Side-chain replacements in a nanobody against a RidA family protein

The target was a bacterial RidA family protein, with this sequence: MGAQTQAVMRNIEVALKAVSAGWGDVVRRTIYTLHPTEFEVITAAIESVWGSQEHPAQTIIGVTGLAVSGLLIEIDVTAAVTRLVM

The starting binder was a nanobody, numbered sequentially along its chain: QVQLVESGGGLVQTGGSLRLSCAASGRTSKNFAIGWFRQAPGKEREFVSSILWSWNMLFYANSVKGRFTISRDNAKNTVYLQMNSLKAEDTAVYYCAAVDVSSSGILEPEDYDYWGQGTQVTVSS

This is the structural model for those sequences.
């Protein structure tokens, strides 16, 4: 759980940087997981990448399966952006 | 090469709703973005919304946040823009655009390599 959650968060960070956005632009996280009761492991892994910054709105949803075999968690983010000067 | 076909534009009254569709075909990378831009008469093309396909990450201009919703249908390779609470200022030609995501961004028209023909959205009072 923890390692997959960190990998998902690092992939999100790569995507944000690729589009000149940051964690501060994220307004929502939606978490889909086979094991929602492992939320302490999930939260610690998210914080290890996100840092101590204020967290956005979040929902954790327990699911019976994910599209890829062996996948325990998926995290979707929504960002709101304003054209930045420079 | 990617080909984009927009549909769903039209005339609608203030407060109304429209759903735009962008059907994508052709070869895409895993790090592909599809987005919506709009251009009103005498104005530059402006960012509306985008989806980063592989990450399922959604981006909105602050001017449309809470009124517009971008979504996708993987089976149809189609992106939708649900436009609610439409205002006269939303009147524009709406363009679907696509790019292989790089470090250059997704918020500017020059960040995108592929463009649809555009669809007219007219919001009347």
């Amino acid at each position: 759980m923890g390692a997959q959650t960190q990998a998902v968060m690092r992939n999100i960070e790569v995507a944000l940087k690729a589009v000149s956005a940051g964690w501060g632009d994220v307004v929502r996280r939606t978490i889909y997981t086979l094991h929602p009761t492992e939320f302490e492991v999930i939260t610690a892994a998210i914080e290890s990448v996100w840092g101590s910054q204020e967290h956005p709105a979040q929902t954790i949803i327990g699911v019976t399966g994910l599209a890829v075999s062996g996948l325990l968690i998926e995290i979707d983010v929504t960002a709101a952006v304003t054209r930045l000067v420079m | 090469q990617v080909q984009l076909v927009e549909s769903g534009g039209g005339l609608v009254q203030t407060g109304g709703s429209l759903r735009l569709s962008c059907a994508a075909s052709g070869r895409t990378s895993k790090n592909f973005a599809i987005g919506w831009f709009r251009q009103a008469p005498g104005k530059e093309r402006e960012f509306v919304s985008s989806i980063l396909w592989s990450w399922n990450m959604l981006f909105y201009a602050n001017s449309v946040k809470g009124r517009f919703t971008i979504s996708r249908d993987n089976a149809k390779n189609t992106v939708y823009l649900q436009m609610n609470s439409l205002k006269a200022e939303d009147t524009a030609v709406y363009y679907c655009a696509a790019v292989d995501v790089s470090s250059s961004g997704i918020l500017e028209p020059e960040d995108y390599d592929y463009w649809g023909q555009g669809t007219q959205v007219t919001v009347s009072s």

All structures and binding effects described here, however reasonable they seem, were computed and not measured.

The first round replaced S with Y at position 103, in the binder's CDR3. The serine had only grazed target residues A18 and S20, near the end of a helix. The replacement was expected to reduce affinity, and the starting design remained the running best. The variant could not be placed on the target with confidence, so its contacts were unknown. A large aromatic ring may have been hard to accommodate at this edge of the interface.

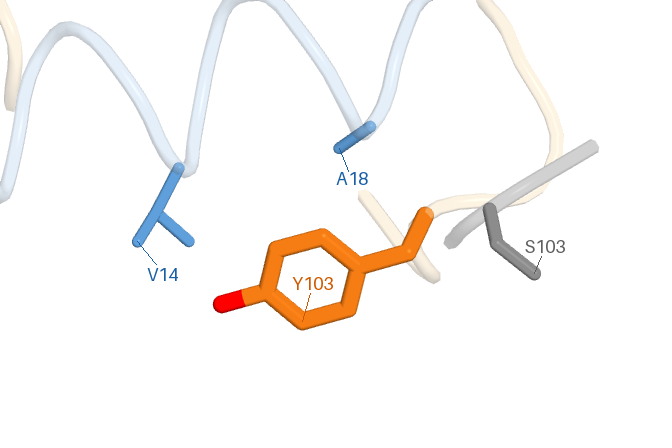
S to Y at binder position 103, near target V14 and A18, with the old side chain in gray, the new one in orange and target residues in blue. Only one of the repeated predictions is pictured each time, with dashes for its possible hydrogen bonds; the discussion ignores those that don't recur across predictions.

The second round changed F to R at position 59, in CDR2. The phenylalanine had rested against L16 and V19 of the target helix and A79 of a target strand. Predicted affinity was much lower, and the change was discarded. No reliable binding arrangement emerged for the variant. Those target side chains were all nonpolar, so arginine probably brought a charge into a place where nothing could compensate for the water it would have to shed.

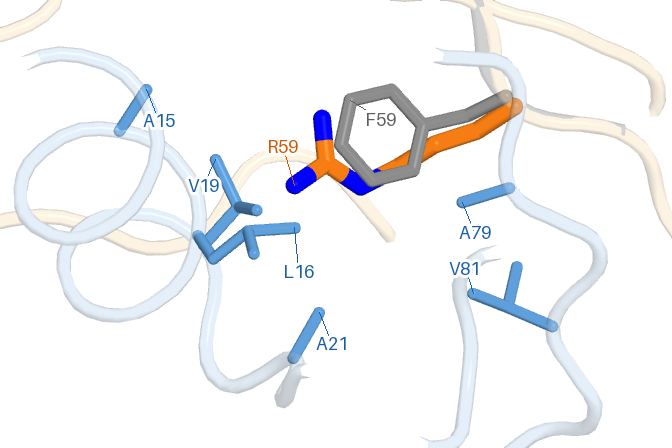
F to R at binder position 59, laid onto the earlier design's pose, with target L16, V19, A79 and V81.

In round three, I became M at position 106 of CDR3, where the isoleucine had packed against target V19. This variant was predicted to bind more weakly than the running best. Its position on the target was uncertain. Methionine is also hydrophobic, which suggested that nonpolar character alone was not enough here. Its unbranched, flexible chain may have made a less definite contact with the valine.

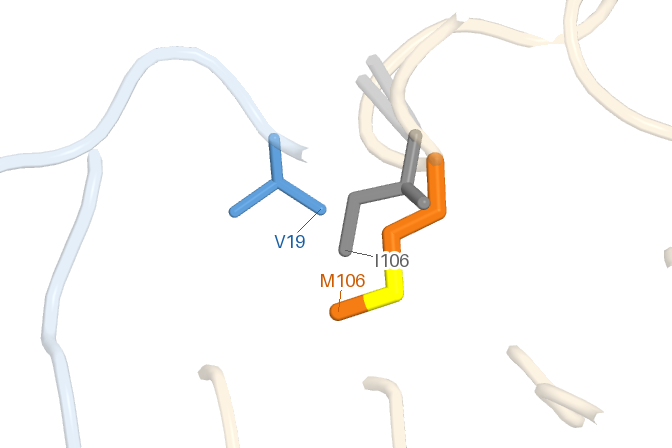
I to M at binder position 106, beside target V19.

Round four returned to binder position 59 and replaced F with M, removing the ring that lay against target L16, V19 and A79. The replacement was predicted to be harmful, though less so than arginine. Again the modelled complex was too uncertain to interpret. The milder penalty was consistent with a nonpolar site: methionine offered suitable chemistry, but probably could not fill the space between helix and strand as well as a broad, rigid ring.

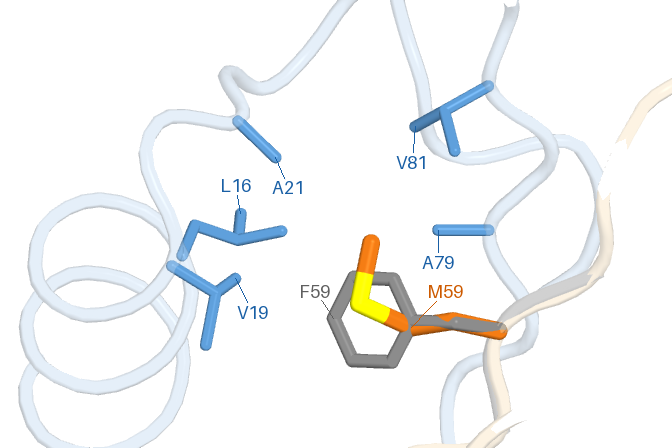
F to M at binder position 59, among target L16, V19, A21, A79 and V81.

The fifth round tried I to N at binder position 106, in place of the side chain touching target V19. Predicted affinity was lower, and the isoleucine stayed. The prediction did not settle on a dependable pose. Asparagine is not far from isoleucine in size, but its amide needs hydrogen-bond partners, and a valine side chain offers none. The loss of a hydrophobic contact was the likely cost.

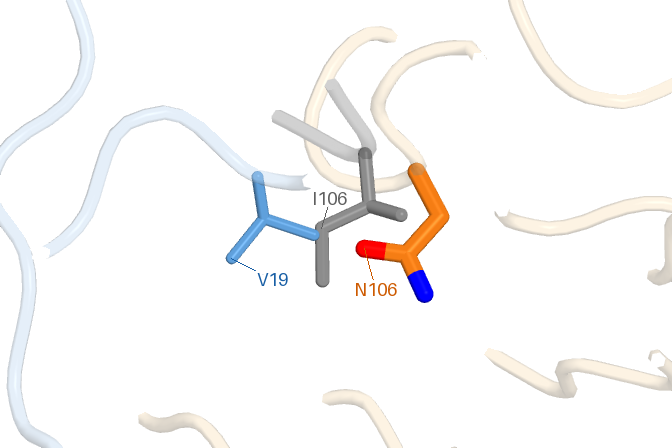
I to N at binder position 106, next to target V19.

Round six replaced V with R at position 101, another CDR3 residue, which had made only slight contact with target A18 and V19. The change was expected to reduce affinity and was not kept. With no trustworthy placement of the variant, the cause remained open. A long, charged side chain may have been a poor neighbor for this nonpolar part of the helix, or it may have disturbed the binder's own loop.

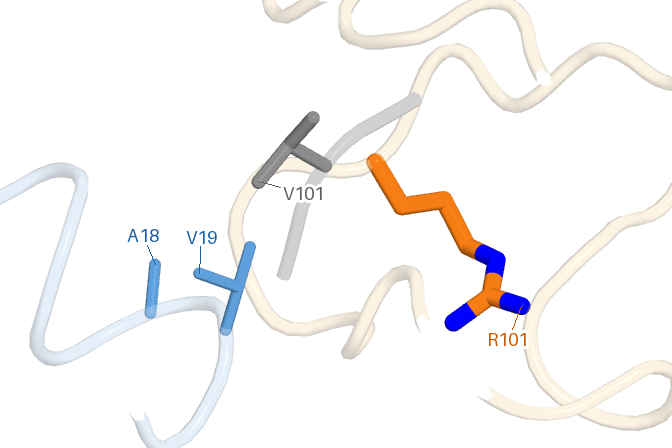
V to R at binder position 101, overlaid on the earlier design's pose, near target A18 and V19.

In round seven, the replacement was I to W at binder position 106, where isoleucine's contact had been with target V19 alone. The variant was predicted to bind more tightly and became the running best. The tryptophan lay across A15, A18 and V19 of the target helix. Nearby contacts shifted as well: binder L107 now reached V19, binder L52 and F59 no longer did, and binder N62 packed against target A80.

Alanines leave a shallow, nonpolar surface on a helix, and the flat indole ring probably covered it more fully than isoleucine could. This reading also fitted the earlier results at position 106, since neither methionine nor asparagine offered a broad, rigid hydrophobic face.

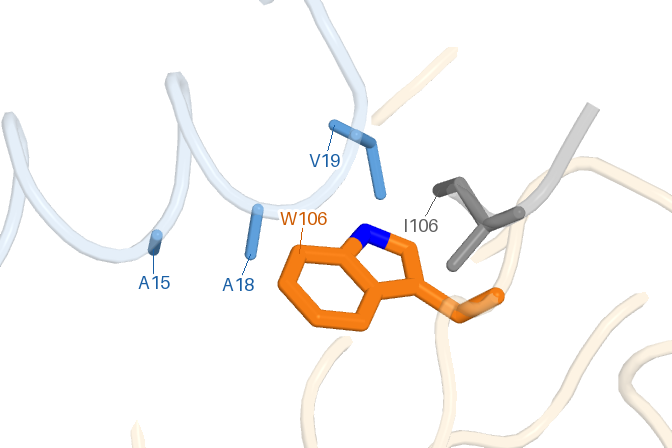
I to W at binder position 106, with target A15, A18 and V19.

Round eight, built on the W106 design, changed L to M at position 58 in CDR2. The leucine had packed against target T78, while its backbone formed hydrogen bonds with the backbone of target V77 and A79. The replacement was predicted to be harmless but brought no gain, so the running best was unchanged. Methionine kept the backbone bonds and lost the contact with T78. This position appeared to contribute mainly by pairing with the target strand, which it could do with either side chain.

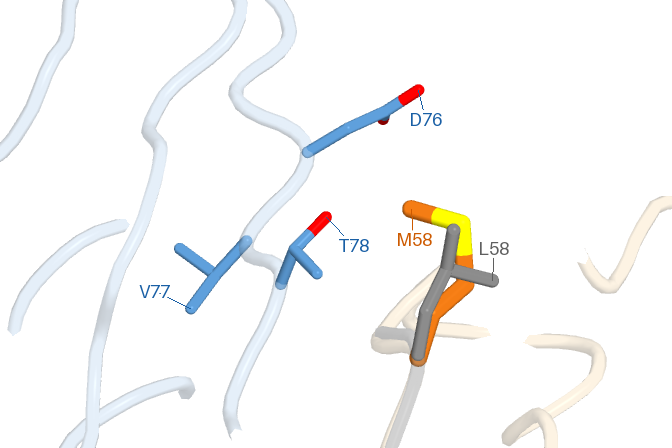
L to M at binder position 58, alongside target D76, V77 and T78.

The ninth round tested F to R at binder position 59 again, now with W106 present. In this design the phenylalanine touched target L16 and A79 but no longer V19. Once more the variant was predicted to bind much more weakly, and it was set aside. It had no convincing pose. Even with fewer contacts to lose, the position apparently remained too hydrophobic for a charged group.

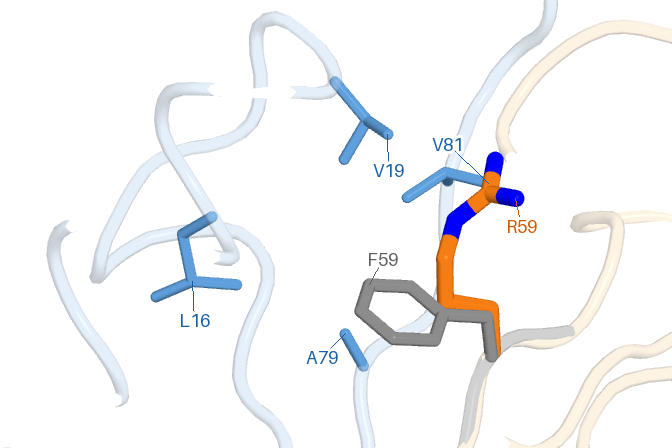
F to R at binder position 59, superimposed on the earlier design's pose, with target L16, V19, A79 and V81.

Round ten replaced N with D at position 56, in CDR2. The asparagine had lain against target D76 and made a backbone hydrogen bond with target V77. This replacement was expected to reduce affinity sharply, and it was not carried forward. The variant's contacts could not be established. Aspartate has nearly the same shape as asparagine, so charge was the likely cause: it would have placed a carboxylate beside the negatively charged D76, with target E74 also close.

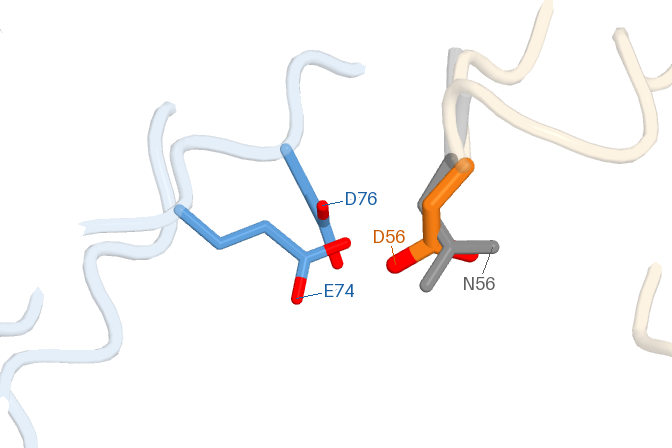
N to D at binder position 56, laid onto the earlier design's pose, near target E74 and D76.

In round eleven, E became D at position 108 of CDR3. The glutamate had packed against R83, in a target loop, and formed a salt bridge with it. Predicted affinity was higher, and this design, carrying W106 and D108, became the running best. The aspartate retained the salt bridge without the accompanying packing. A shorter side chain has less freedom to lose on binding and may have held the charge pair more economically, although the contacts alone did not explain the gain.

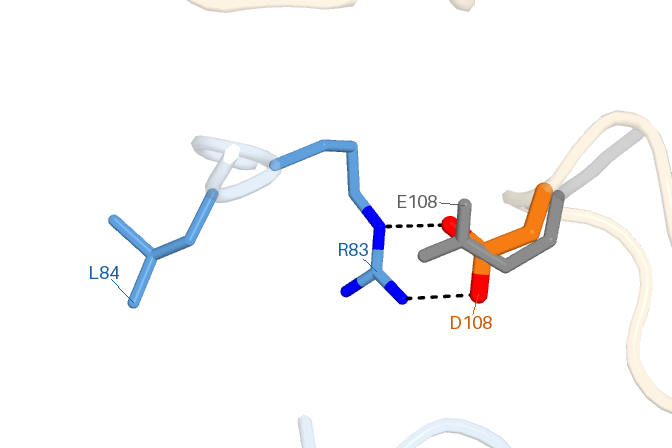
E to D at binder position 108, with target R83 and L84.

Round twelve repeated N to D at binder position 56 in the new running best. Here the asparagine had a hydrogen bond to target E74, in addition to its contact with D76 and its backbone bond with V77. The replacement was again predicted to be very harmful and was dropped. No dependable complex was obtained. An amide can donate a hydrogen bond to a carboxylate, whereas a charged aspartate cannot and would probably be repelled by both acidic neighbors.

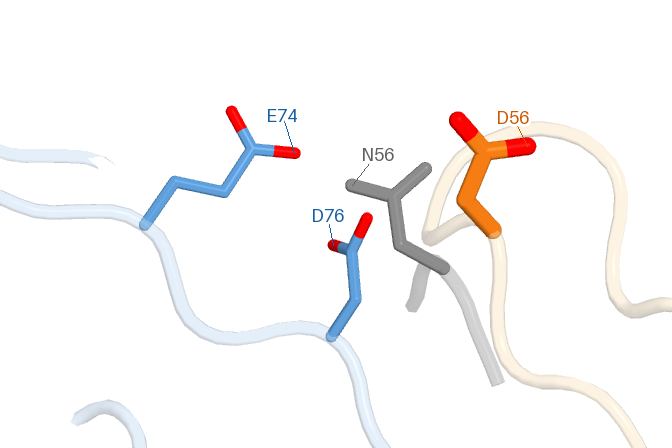
N to D at binder position 56, placed on the earlier design's pose, beside target E74 and D76.

The thirteenth round changed D to W at binder position 108, removing the partner in the salt bridge with target R83. Predicted affinity was far lower than that of the running best. The model left the variant's placement in doubt. Tryptophan can stack against arginine, but there was no sign of such a benefit here. It gave up the complementary charge and probably added bulk that the site could not accommodate.

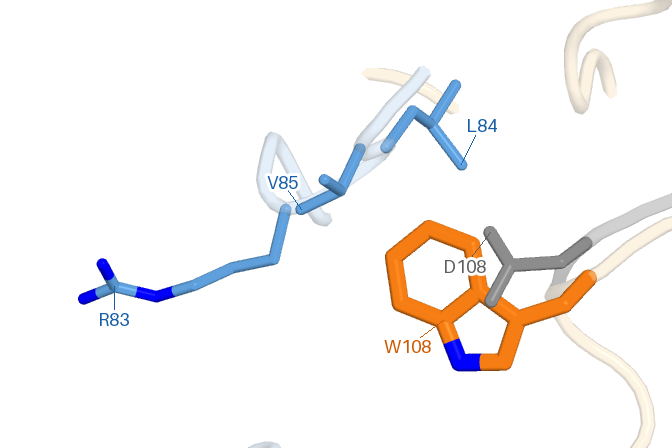
D to W at binder position 108, near target R83, L84 and V85.

Round fourteen replaced G with R at position 105, a CDR3 residue that had just brushed target V19. The variant was predicted to bind far more weakly, so the glycine was retained. No clear binding mode was found. Glycine permits tight turns and close approaches, and arginine may have distorted the loop immediately before W106 or crowded the nonpolar helix surface. In either case, a faint contact had not meant that the position was free to vary.

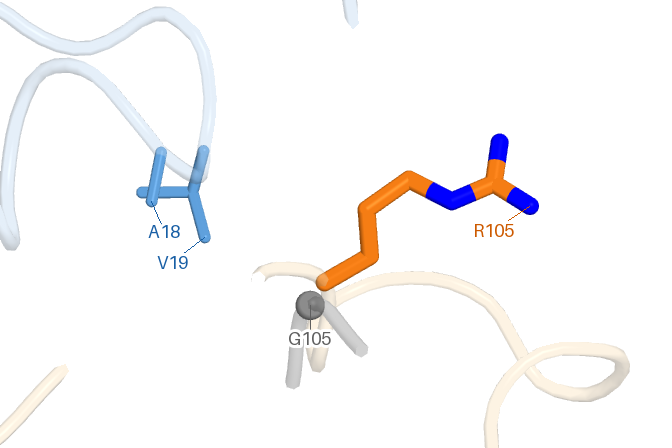
G to R at binder position 105, with target A18 and V19.

In round fifteen, D became A at binder position 108, again replacing the acid paired with target R83. The change was expected to reduce affinity, though less severely than tryptophan, and D108 stayed. The alanine made no consistent contact with the target. Elsewhere, binder F47 lost its packing against R83, and binder N56 lost its backbone bond with V77. Because alanine added no bulk, this result suggested that the salt bridge itself was useful, perhaps partly by holding R83 against the binder.

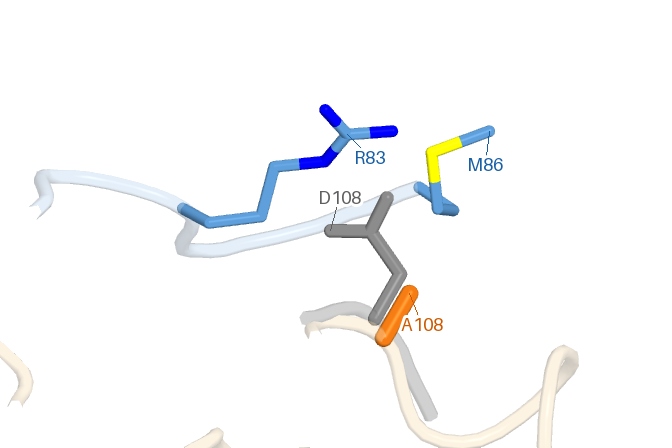
D to A at binder position 108, with target R83 and M86.

Round sixteen tried N to A at binder position 56, whose asparagine had hydrogen-bonded to target E74, packed against D76 and paired with the backbone of V77. Predicted affinity was about the same, and the running best kept its asparagine. Alanine preserved only the contact with D76. The hydrogen bonds therefore seemed to contribute little on balance, which strengthened the inference that aspartate had been costly because of its negative charge.

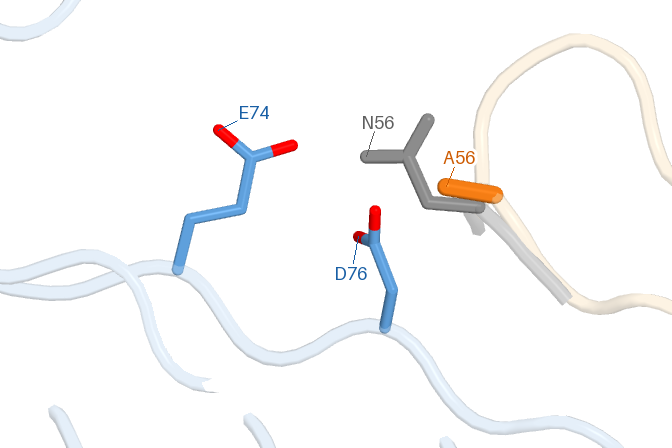
N to A at binder position 56, near target E74 and D76.

Round seventeen replaced W with P at position 55, in CDR2, where the tryptophan had rested on N11 and A15 of the target helix. The replacement was expected to enhance affinity, and the variant became the running best. Proline packed against I12 and A15, exchanging a polar neighbor for a hydrophobic one. Binder N56 lost its hydrogen bond to E74, and binder F59 lost contact with L16. The compact ring may have fitted closer to the helix and stiffened the CDR2 turn enough to outweigh those losses.

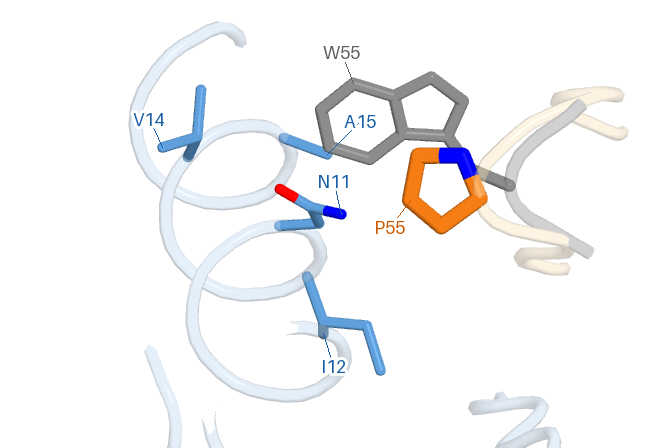
W to P at binder position 55, with target N11, I12, V14 and A15.

This last design was the best overall. It combined I to W at position 106, E to D at position 108 and W to P at position 55. It was predicted to bind much more tightly than the starting nanobody, although its modelled interface was only moderately certain.

The final sequence was: QVQLVESGGGLVQTGGSLRLSCAASGRTSKNFAIGWFRQAPGKEREFVSSILWSPNMLFYANSVKGRFTISRDNAKNTVYLQMNSLKAEDTAVYYCAAVDVSSSGWLDPEDYDYWGQGTQVTVSS

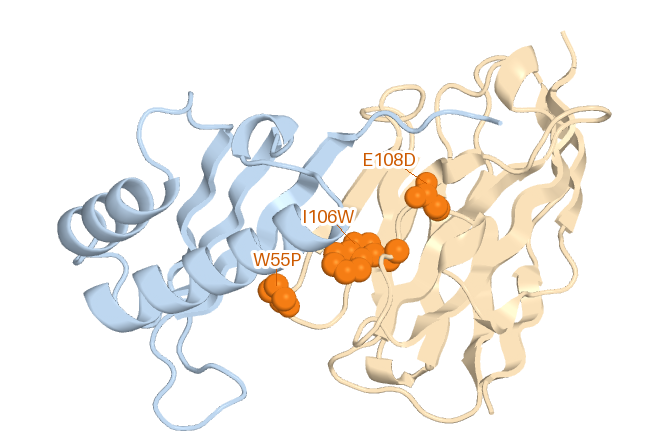
The whole final complex, with the target in pale blue, the binder in pale orange and the side chains that differ from the start as orange spheres.

Taken together, the predictions favored a binder that paired with the target strand, covered the neighboring helix with nonpolar side chains and offered an acid to R83. Binder N56, L58, Y60 and N62 made backbone hydrogen bonds along target V77 to V81, while M57 packed between helix and strand. Position 59 was best served by phenylalanine, position 106 by a broad tryptophan ring over target A15, A18 and V19, and position 55 by a compact proline against I12 and A15. At position 108, the short aspartate was preferred to glutamate.

The predictions tolerated methionine at binder position 58 and a neutral residue, asparagine or alanine, at position 56. They disfavored a negative charge at 56 beside target E74 and D76, arginine at 59, 101 or 105 near the nonpolar helix face, and loss of the acid at 108. They also weighed against methionine at 59 or 106, asparagine at 106 and tyrosine at 103, so added size or hydrophobicity appeared to help only where the shape suited the target surface.